Engineer: The target is a DUF1488 domain-containing protein from Vibrio: MNQSVLFSDMKTWDEQRQSIYFTAQQGGALIDCWINKAGLEALSQKPVLDGPQAIQRFEECRFDIEDLAQEQIEDEAYNEAGEIEVIISLA

The starting nanobody is: EVQLQASGGGLVQAGGSLRLSCAASRSSVKLILFGWYRQAPGKQRELVASIMRYSPPFYPDSVKGRFAISRDNAENTVYLQMNSLKPEDTAVYYCNTYTSRGDEFWGQGTQVTVSS

Predicted starting complex, target first:
Amino acid sequence: MNQSVLFSDMKTWDEQRQSIYFTAQQGGALIDCWINKAGLEALSQKPVLDGPQAIQRFEECRFDIEDLAQEQIEDEAYNEAGEIEVIISLA
Amino acid sequence: EVQLQASGGGLVQAGGSLRLSCAASRSSVKLILFGWYRQAPGKQRELVASIMRYSPPFYPDSVKGRFAISRDNAENTVYLQMNSLKPEDTAVYYCNTYTSRGDEFWGQGTQVTVSS
Repeated sequence: MNQSVLFSDMKTWDEQRQSIYFTAQQGGALIDCWINKAGLEALSQKPVLDGPQAIQRFEECRFDIEDLAQEQIEDEAYNEAGEIEVIISLA
Repeated sequence: EVQLQASGGGLVQAGGSLRLSCAASRSSVKLILFGWYRQAPGKQRELVASIMRYSPPFYPDSVKGRFAISRDNAENTVYLQMNSLKPEDTAVYYCNTYTSRGDEFWGQGTQVTVSS
């Protein structure tokens, strides 16, 4: 059986990390996920000037962000802290 | 290692249309974002369209309403329909993609020349 990945409706802008925190759940386990300012700007092709804009950019690209996070979860691509970091760079 | 092959460029009169194609080689990772860029002599490369799997396509104002990007996920191919072409659209057009792992790959360019 496929182990479904489900995403919470809640997301929070972290000013120090310049990233949005969101969570996924797989088989009852909670998974901490992040997408930074650069990733939001890359996906949306719009600037991220503050927390409210970051949330708006996230919502505009929500399904694509979750698809990326799900792929990394399925590939077990956790960082040293056991988190998923969704990184996209248009350089 | 994704290989991209762009095609469909050529010479066209102002007001005309062209359709570019960019075929990606098969890959074990998902291709998430495709982009079309162009670069005219003496100018910086600029994005003209991008498309993800779910979200609506993005276009800068300079081409909005004239260009349309689409993708065929089954064929790993992205298209750029360019209508109402102007001499200022003359450039080498490049496609790129980003994988679900954040890797970026570029195709070779295809020349588009719009005569007045």

Analyst: All structures and binding outcomes here are computer predictions, not measurements.

Engineer: The first round is binder substitution R53L, numbering sequentially along the chain. What happens?

Analyst: R53, in CDR2, forms a salt bridge with target D67 and a backbone hydrogen bond to target D64. Leucine ranks worse, with no reliable pose. It cannot pair with D67 and may suit this acidic helix poorly.

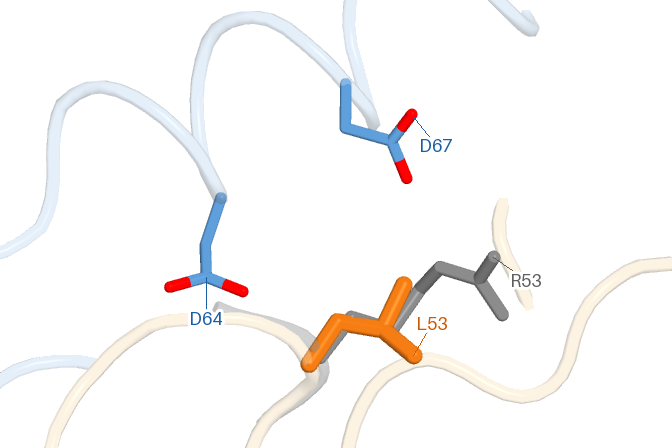
R53L beside target D64 and D67, with the old side chain gray, the new one orange and target residues blue. Dashes in these pictures mark polar contacts in a single prediction; only those that persist from model to model count as bonds in the text.

Engineer: What about L33Q+M52W+Y98W?

Analyst: In CDR1, L33 has no steady contact. M52 rests against target L43, C61 and D64, while Y98, in CDR3, lies along target I88, S89 and L90 and hydrogen-bonds to the S89 backbone. The variant scores below the start. Its placement is uncertain, so no single substitution can be blamed.

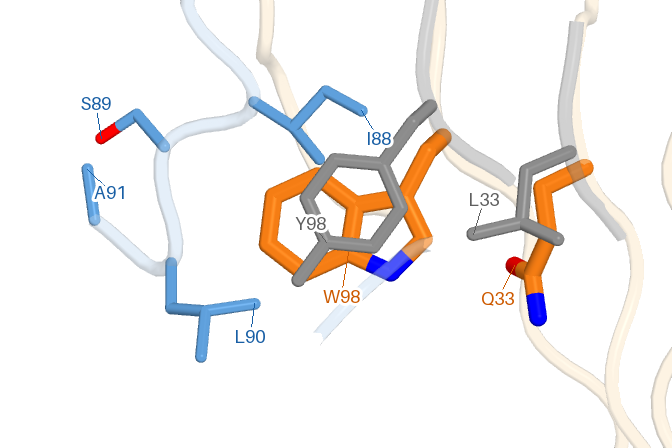
Y98W and L33Q with target residues I88 through A91.

Engineer: And L33Q+Y98W?

Analyst: This replaces the same leucine and loop-contacting tyrosine, keeping M52. It also ranks below the start, without a dependable pose, so the loss does not require M52W.

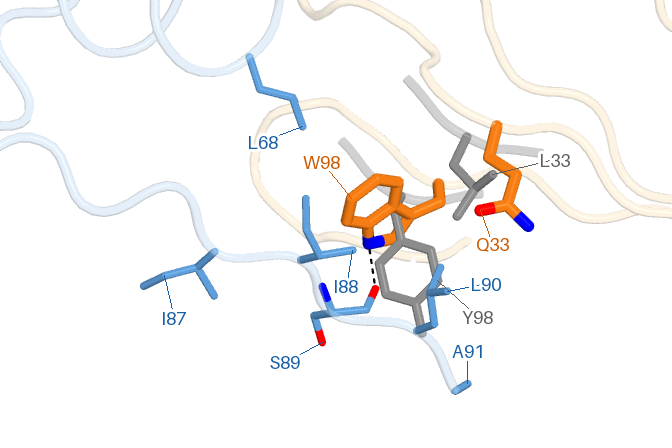
Y98W and L33Q with target L68 and I87 through A91.

Engineer: How does M52W+Y98W+E104D fare?

Analyst: Alongside those two packing positions, it changes CDR3's E104, which grazes target A91. It ranks better and becomes the current lead. W52 meets target L43, D64 and I88 and hydrogen-bonds to the L43 backbone. W98 covers target I88 and L90, keeping the S89 bond, and D104 still grazes A91. Binder L33 now reaches target L90, though contacts with target Q45, E60 and Q72 drop away. Larger rings may fill this hydrophobic patch better, but the substitutions share the credit.

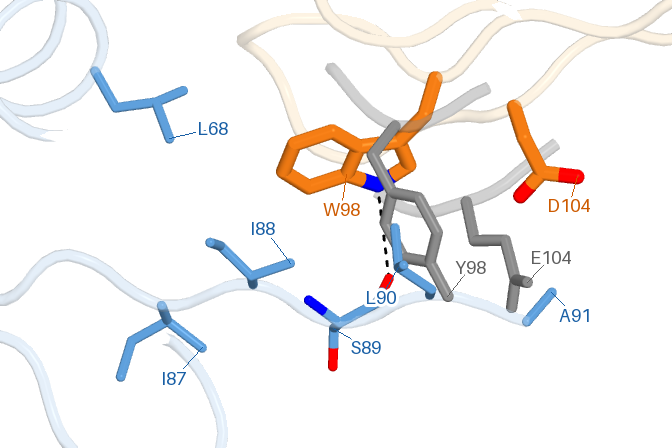
Y98W and E104D with target L68 and I87 through A91.

Engineer: What does Y54K+D104Y do?

Analyst: Y54 lies against target F63, D64 and D67, its backbone bonded to D64; D104 skims target A91. The predicted effect is strongly negative, and no clear pose emerges. Either substitution could be responsible.

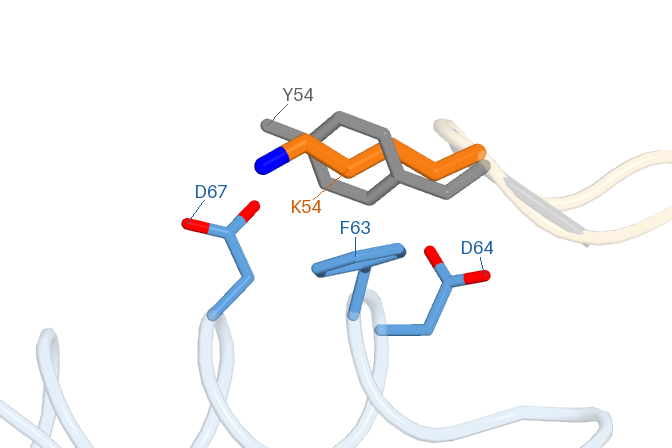
Y54K beside target F63, D64 and D67.

Engineer: And R53W+Y54L+S55D?

Analyst: All three original residues hydrogen-bond to target D64 through their backbones, S55 through its hydroxyl too. This scores far below the current lead and cannot be placed reliably. Aspartate may be repelled by D64, but the arginine's charge and tyrosine's ring also disappear.

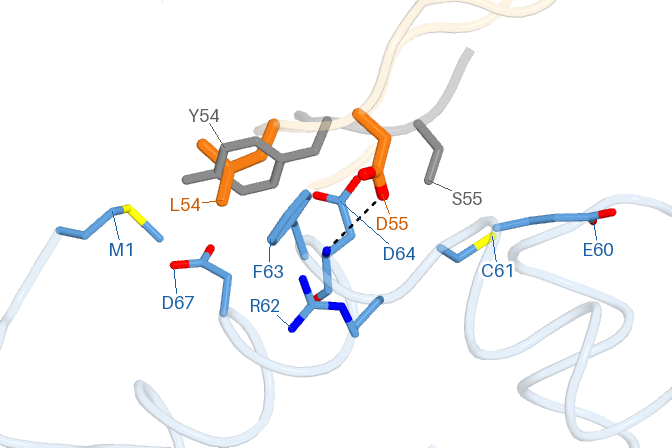
S55D and Y54L with target E60 through D64, and D67.

Engineer: What about Y54R alone?

Analyst: It replaces the ring lying on target F63, D64 and D67, and ranks far lower, with no settled pose. Positive charge apparently cannot replace that packing, even beside acidic residues.

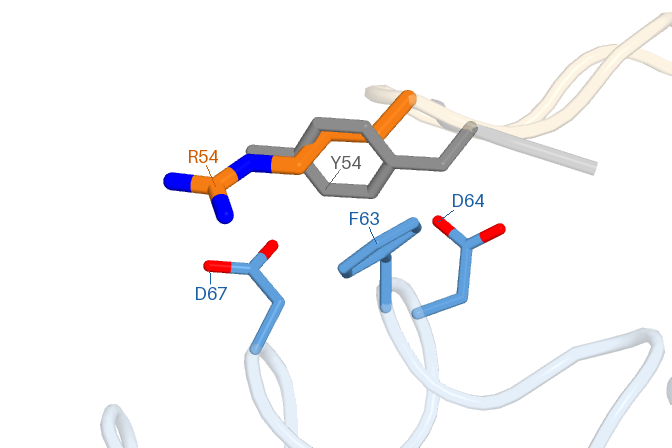
Y54R beside target F63, D64 and D67.

Engineer: And Y54L?

Analyst: Exchanging the same ring for leucine brings a large predicted loss, again without a trustworthy pose. Hydrophobicity alone seems insufficient; the helix probably favors tyrosine's broad, flat shape.

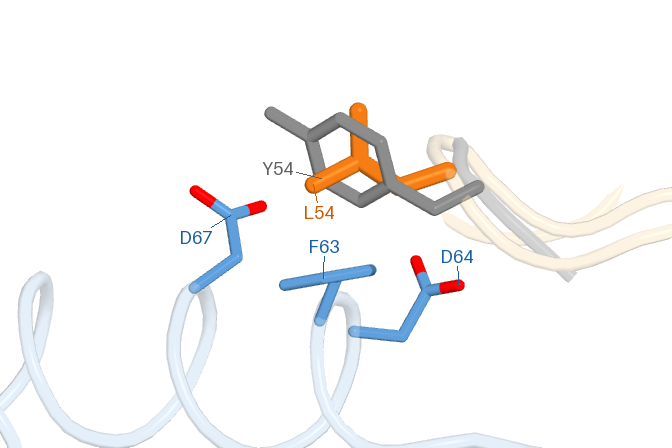
Y54L beside target F63, D64 and D67.

Engineer: How does S100L compare?

Analyst: S100, in CDR3, only brushes target E71. Leucine ranks far worse. There is no reliable pose to explain why, though a bulky, nonpolar side chain may crowd this polar spot.

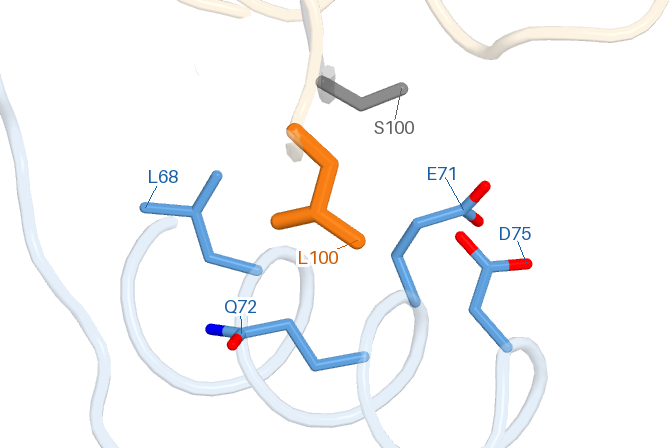
S100L with target L68, E71, Q72 and D75.

Engineer: What happens with L33Q alone?

Analyst: L33 sits against target L90. Glutamine scores far above the current lead and is carried forward. It keeps that contact, while binder W98 gains target L68 and binder D104 hydrogen-bonds to the backbone of target A91, suggesting that CDR3 settles differently. This design differs from the second round's only by E104D, so that small change matters in this combination.

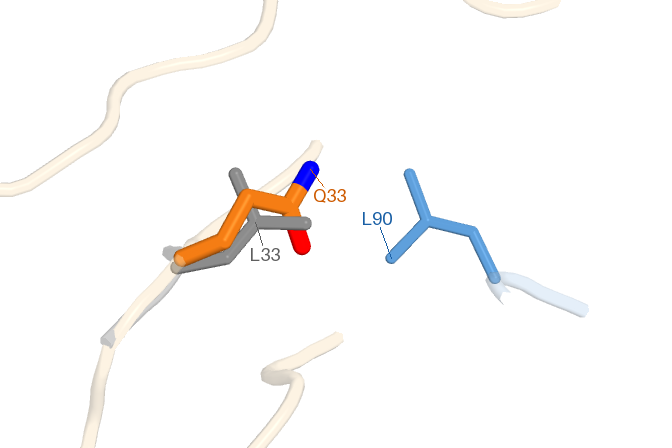
L33Q beside target L90.

Engineer: What about S50I+R53L?

Analyst: S50, in CDR2, lightly touches target Q45, and R53 engages target D64 and D67. The pair ranks far lower, with its placement unresolved. R53L was unfavorable alone and probably contributes; the share of S50I is unknown.

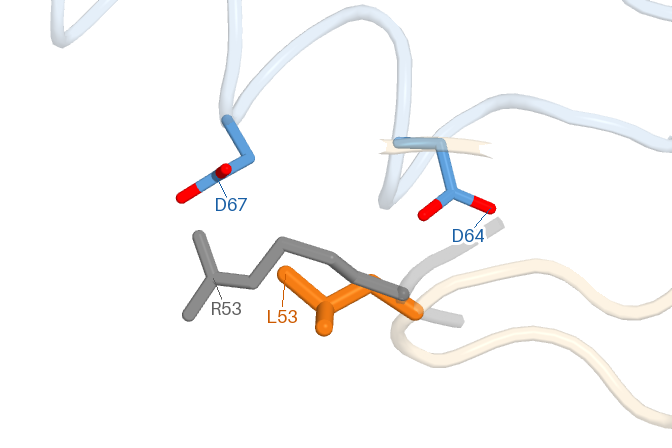
R53L beside target D64 and D67.

Engineer: And R53N+Y54K+F58Q+W98P?

Analyst: R53 and Y54 hold the target helix around D64, F58 leans on target Q45, and W98 covers target L68, I88 and L90. The predicted loss is large, with no dependable pose. Removing several aromatic rings probably strips away packing, and proline may distort CDR3.

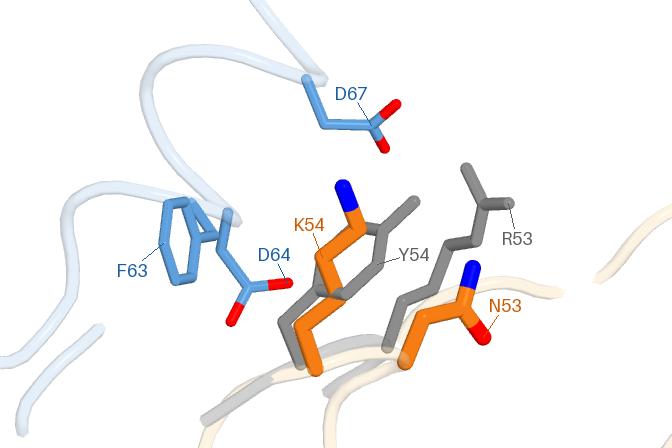
Y54K and R53N, laid onto the earlier design's pose, with target F63, D64 and D67.

Engineer: How does I32A+W52R+S100E do?

Analyst: I32, in CDR1, touches target L68, W52 engages target L43 and I88, and S100 brushes target E71. The variant scores far below the current lead and has no clear placement. Arginine in a hydrophobic patch, glutamate near E71 and alanine's shorter reach are all possible causes.

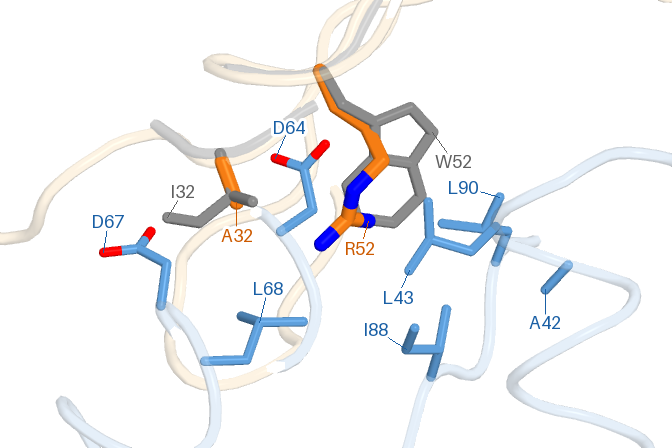
W52R and I32A, laid onto the earlier design's pose, with target residues including L43, L68 and I88.

Engineer: What about I32P+R53Y?

Analyst: I32 contacts target L68, and R53 pairs with target D67 while bonding to D64. The predicted effect is positive, making this the current lead. P32 hardly reaches L68, and Y53 keeps only the backbone bond. Target E71 gains a hydrogen bond from binder S100 but loses its salt bridge with binder K30, and binder D104's bond to target A91 disappears. These contacts don't explain the gain, but the salt bridge from position 53 appears dispensable here.

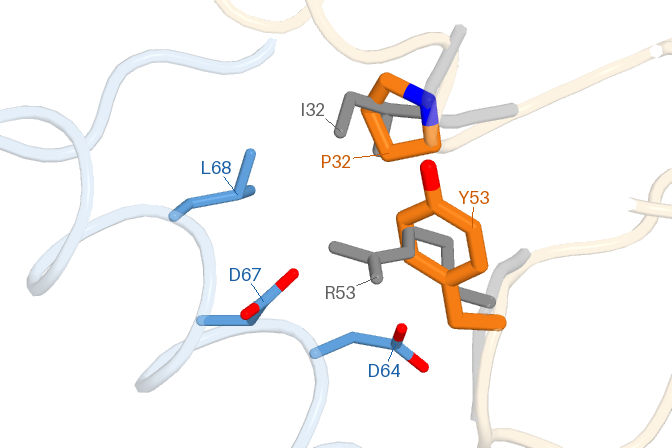
R53Y and I32P with target D64, D67 and L68.

Engineer: And P32K+Y53R+T99D+S100G?

Analyst: P32 skims target L68, Y53 bonds to target D64, T99 has no steady partner, and S100 bonds to target E71. The combination ranks higher and becomes the current lead. K32 lies against target L68 and forms salt bridges with D67 and E71. R53 makes only its backbone bond, while D99 and G100 graze target E71 and L68, respectively. Binder D104 gains target L90, and binder W106 loses target A91. Lysine plausibly helps by matching both the leucine and its acidic neighbors, though its effect isn't isolated.

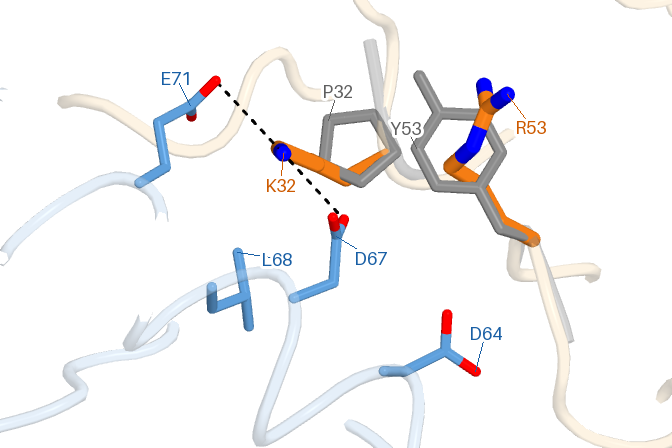
P32K and Y53R with target D64, D67, L68 and E71.

Engineer: How does K32T+S55G+F58Y compare?

Analyst: K32 spans target D67, L68 and E71, S55 bonds to target D64, and F58 rests on target Q45. This ranks far worse. T32 keeps L68 but loses the salt bridges, G55 keeps only the backbone bond, and Y58 still meets Q45. Binder K30 regains target E71, while binder L47 and D104 lose their packing. Losing the lysine's charge and serine's hydroxyl is a likely cause, though the substitutions cannot be separated.

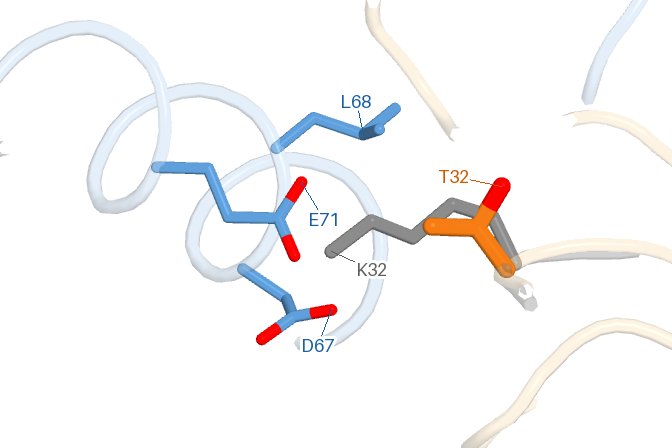
K32T with target D67, L68 and E71.

Engineer: Which design is best overall?

Analyst: The lead from round fifteen ranks far above the start, with a confidently predicted interface. It carries I32K+L33Q+M52W+Y98W+T99D+S100G+E104D: EVQLQASGGGLVQAGGSLRLSCAASRSSVKLKQFGWYRQAPGKQRELVASIWRYSPPFYPDSVKGRFAISRDNAENTVYLQMNSLKPEDTAVYYCNTWDGRGDDFWGQGTQVTVSS

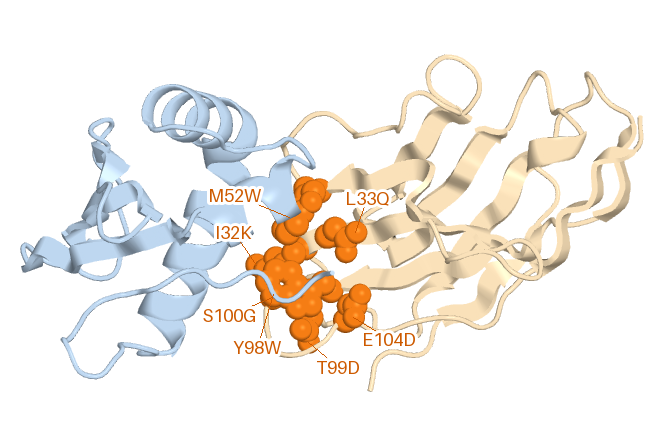
The final complex, with the target pale blue, the binder pale orange and side chains that differ from the start as orange spheres.

Engineer: What does this target want from a binder?

Analyst: Along the target's acidic helix, the predictions favor positive side chains: binder K30, K32 and R101 facing target D67, E71 and D75. They favor tyrosine at binder position 54, with the backbone of positions 53 to 55 and the S55 hydroxyl holding target D64.

Over target L43, L68, I88 and L90, they favor tryptophans at binder positions 52 and 98, combined with Q33 and D104. Binder L47 and F58 add packing against target Q45.

They disfavor replacing binder Y54 with leucine or a positive residue, and placing leucine at 53 or 100; a small residue appears to suit 100. Context matters too: Q33 with both tryptophans gives a predicted loss alongside E104, but a large gain alongside D104.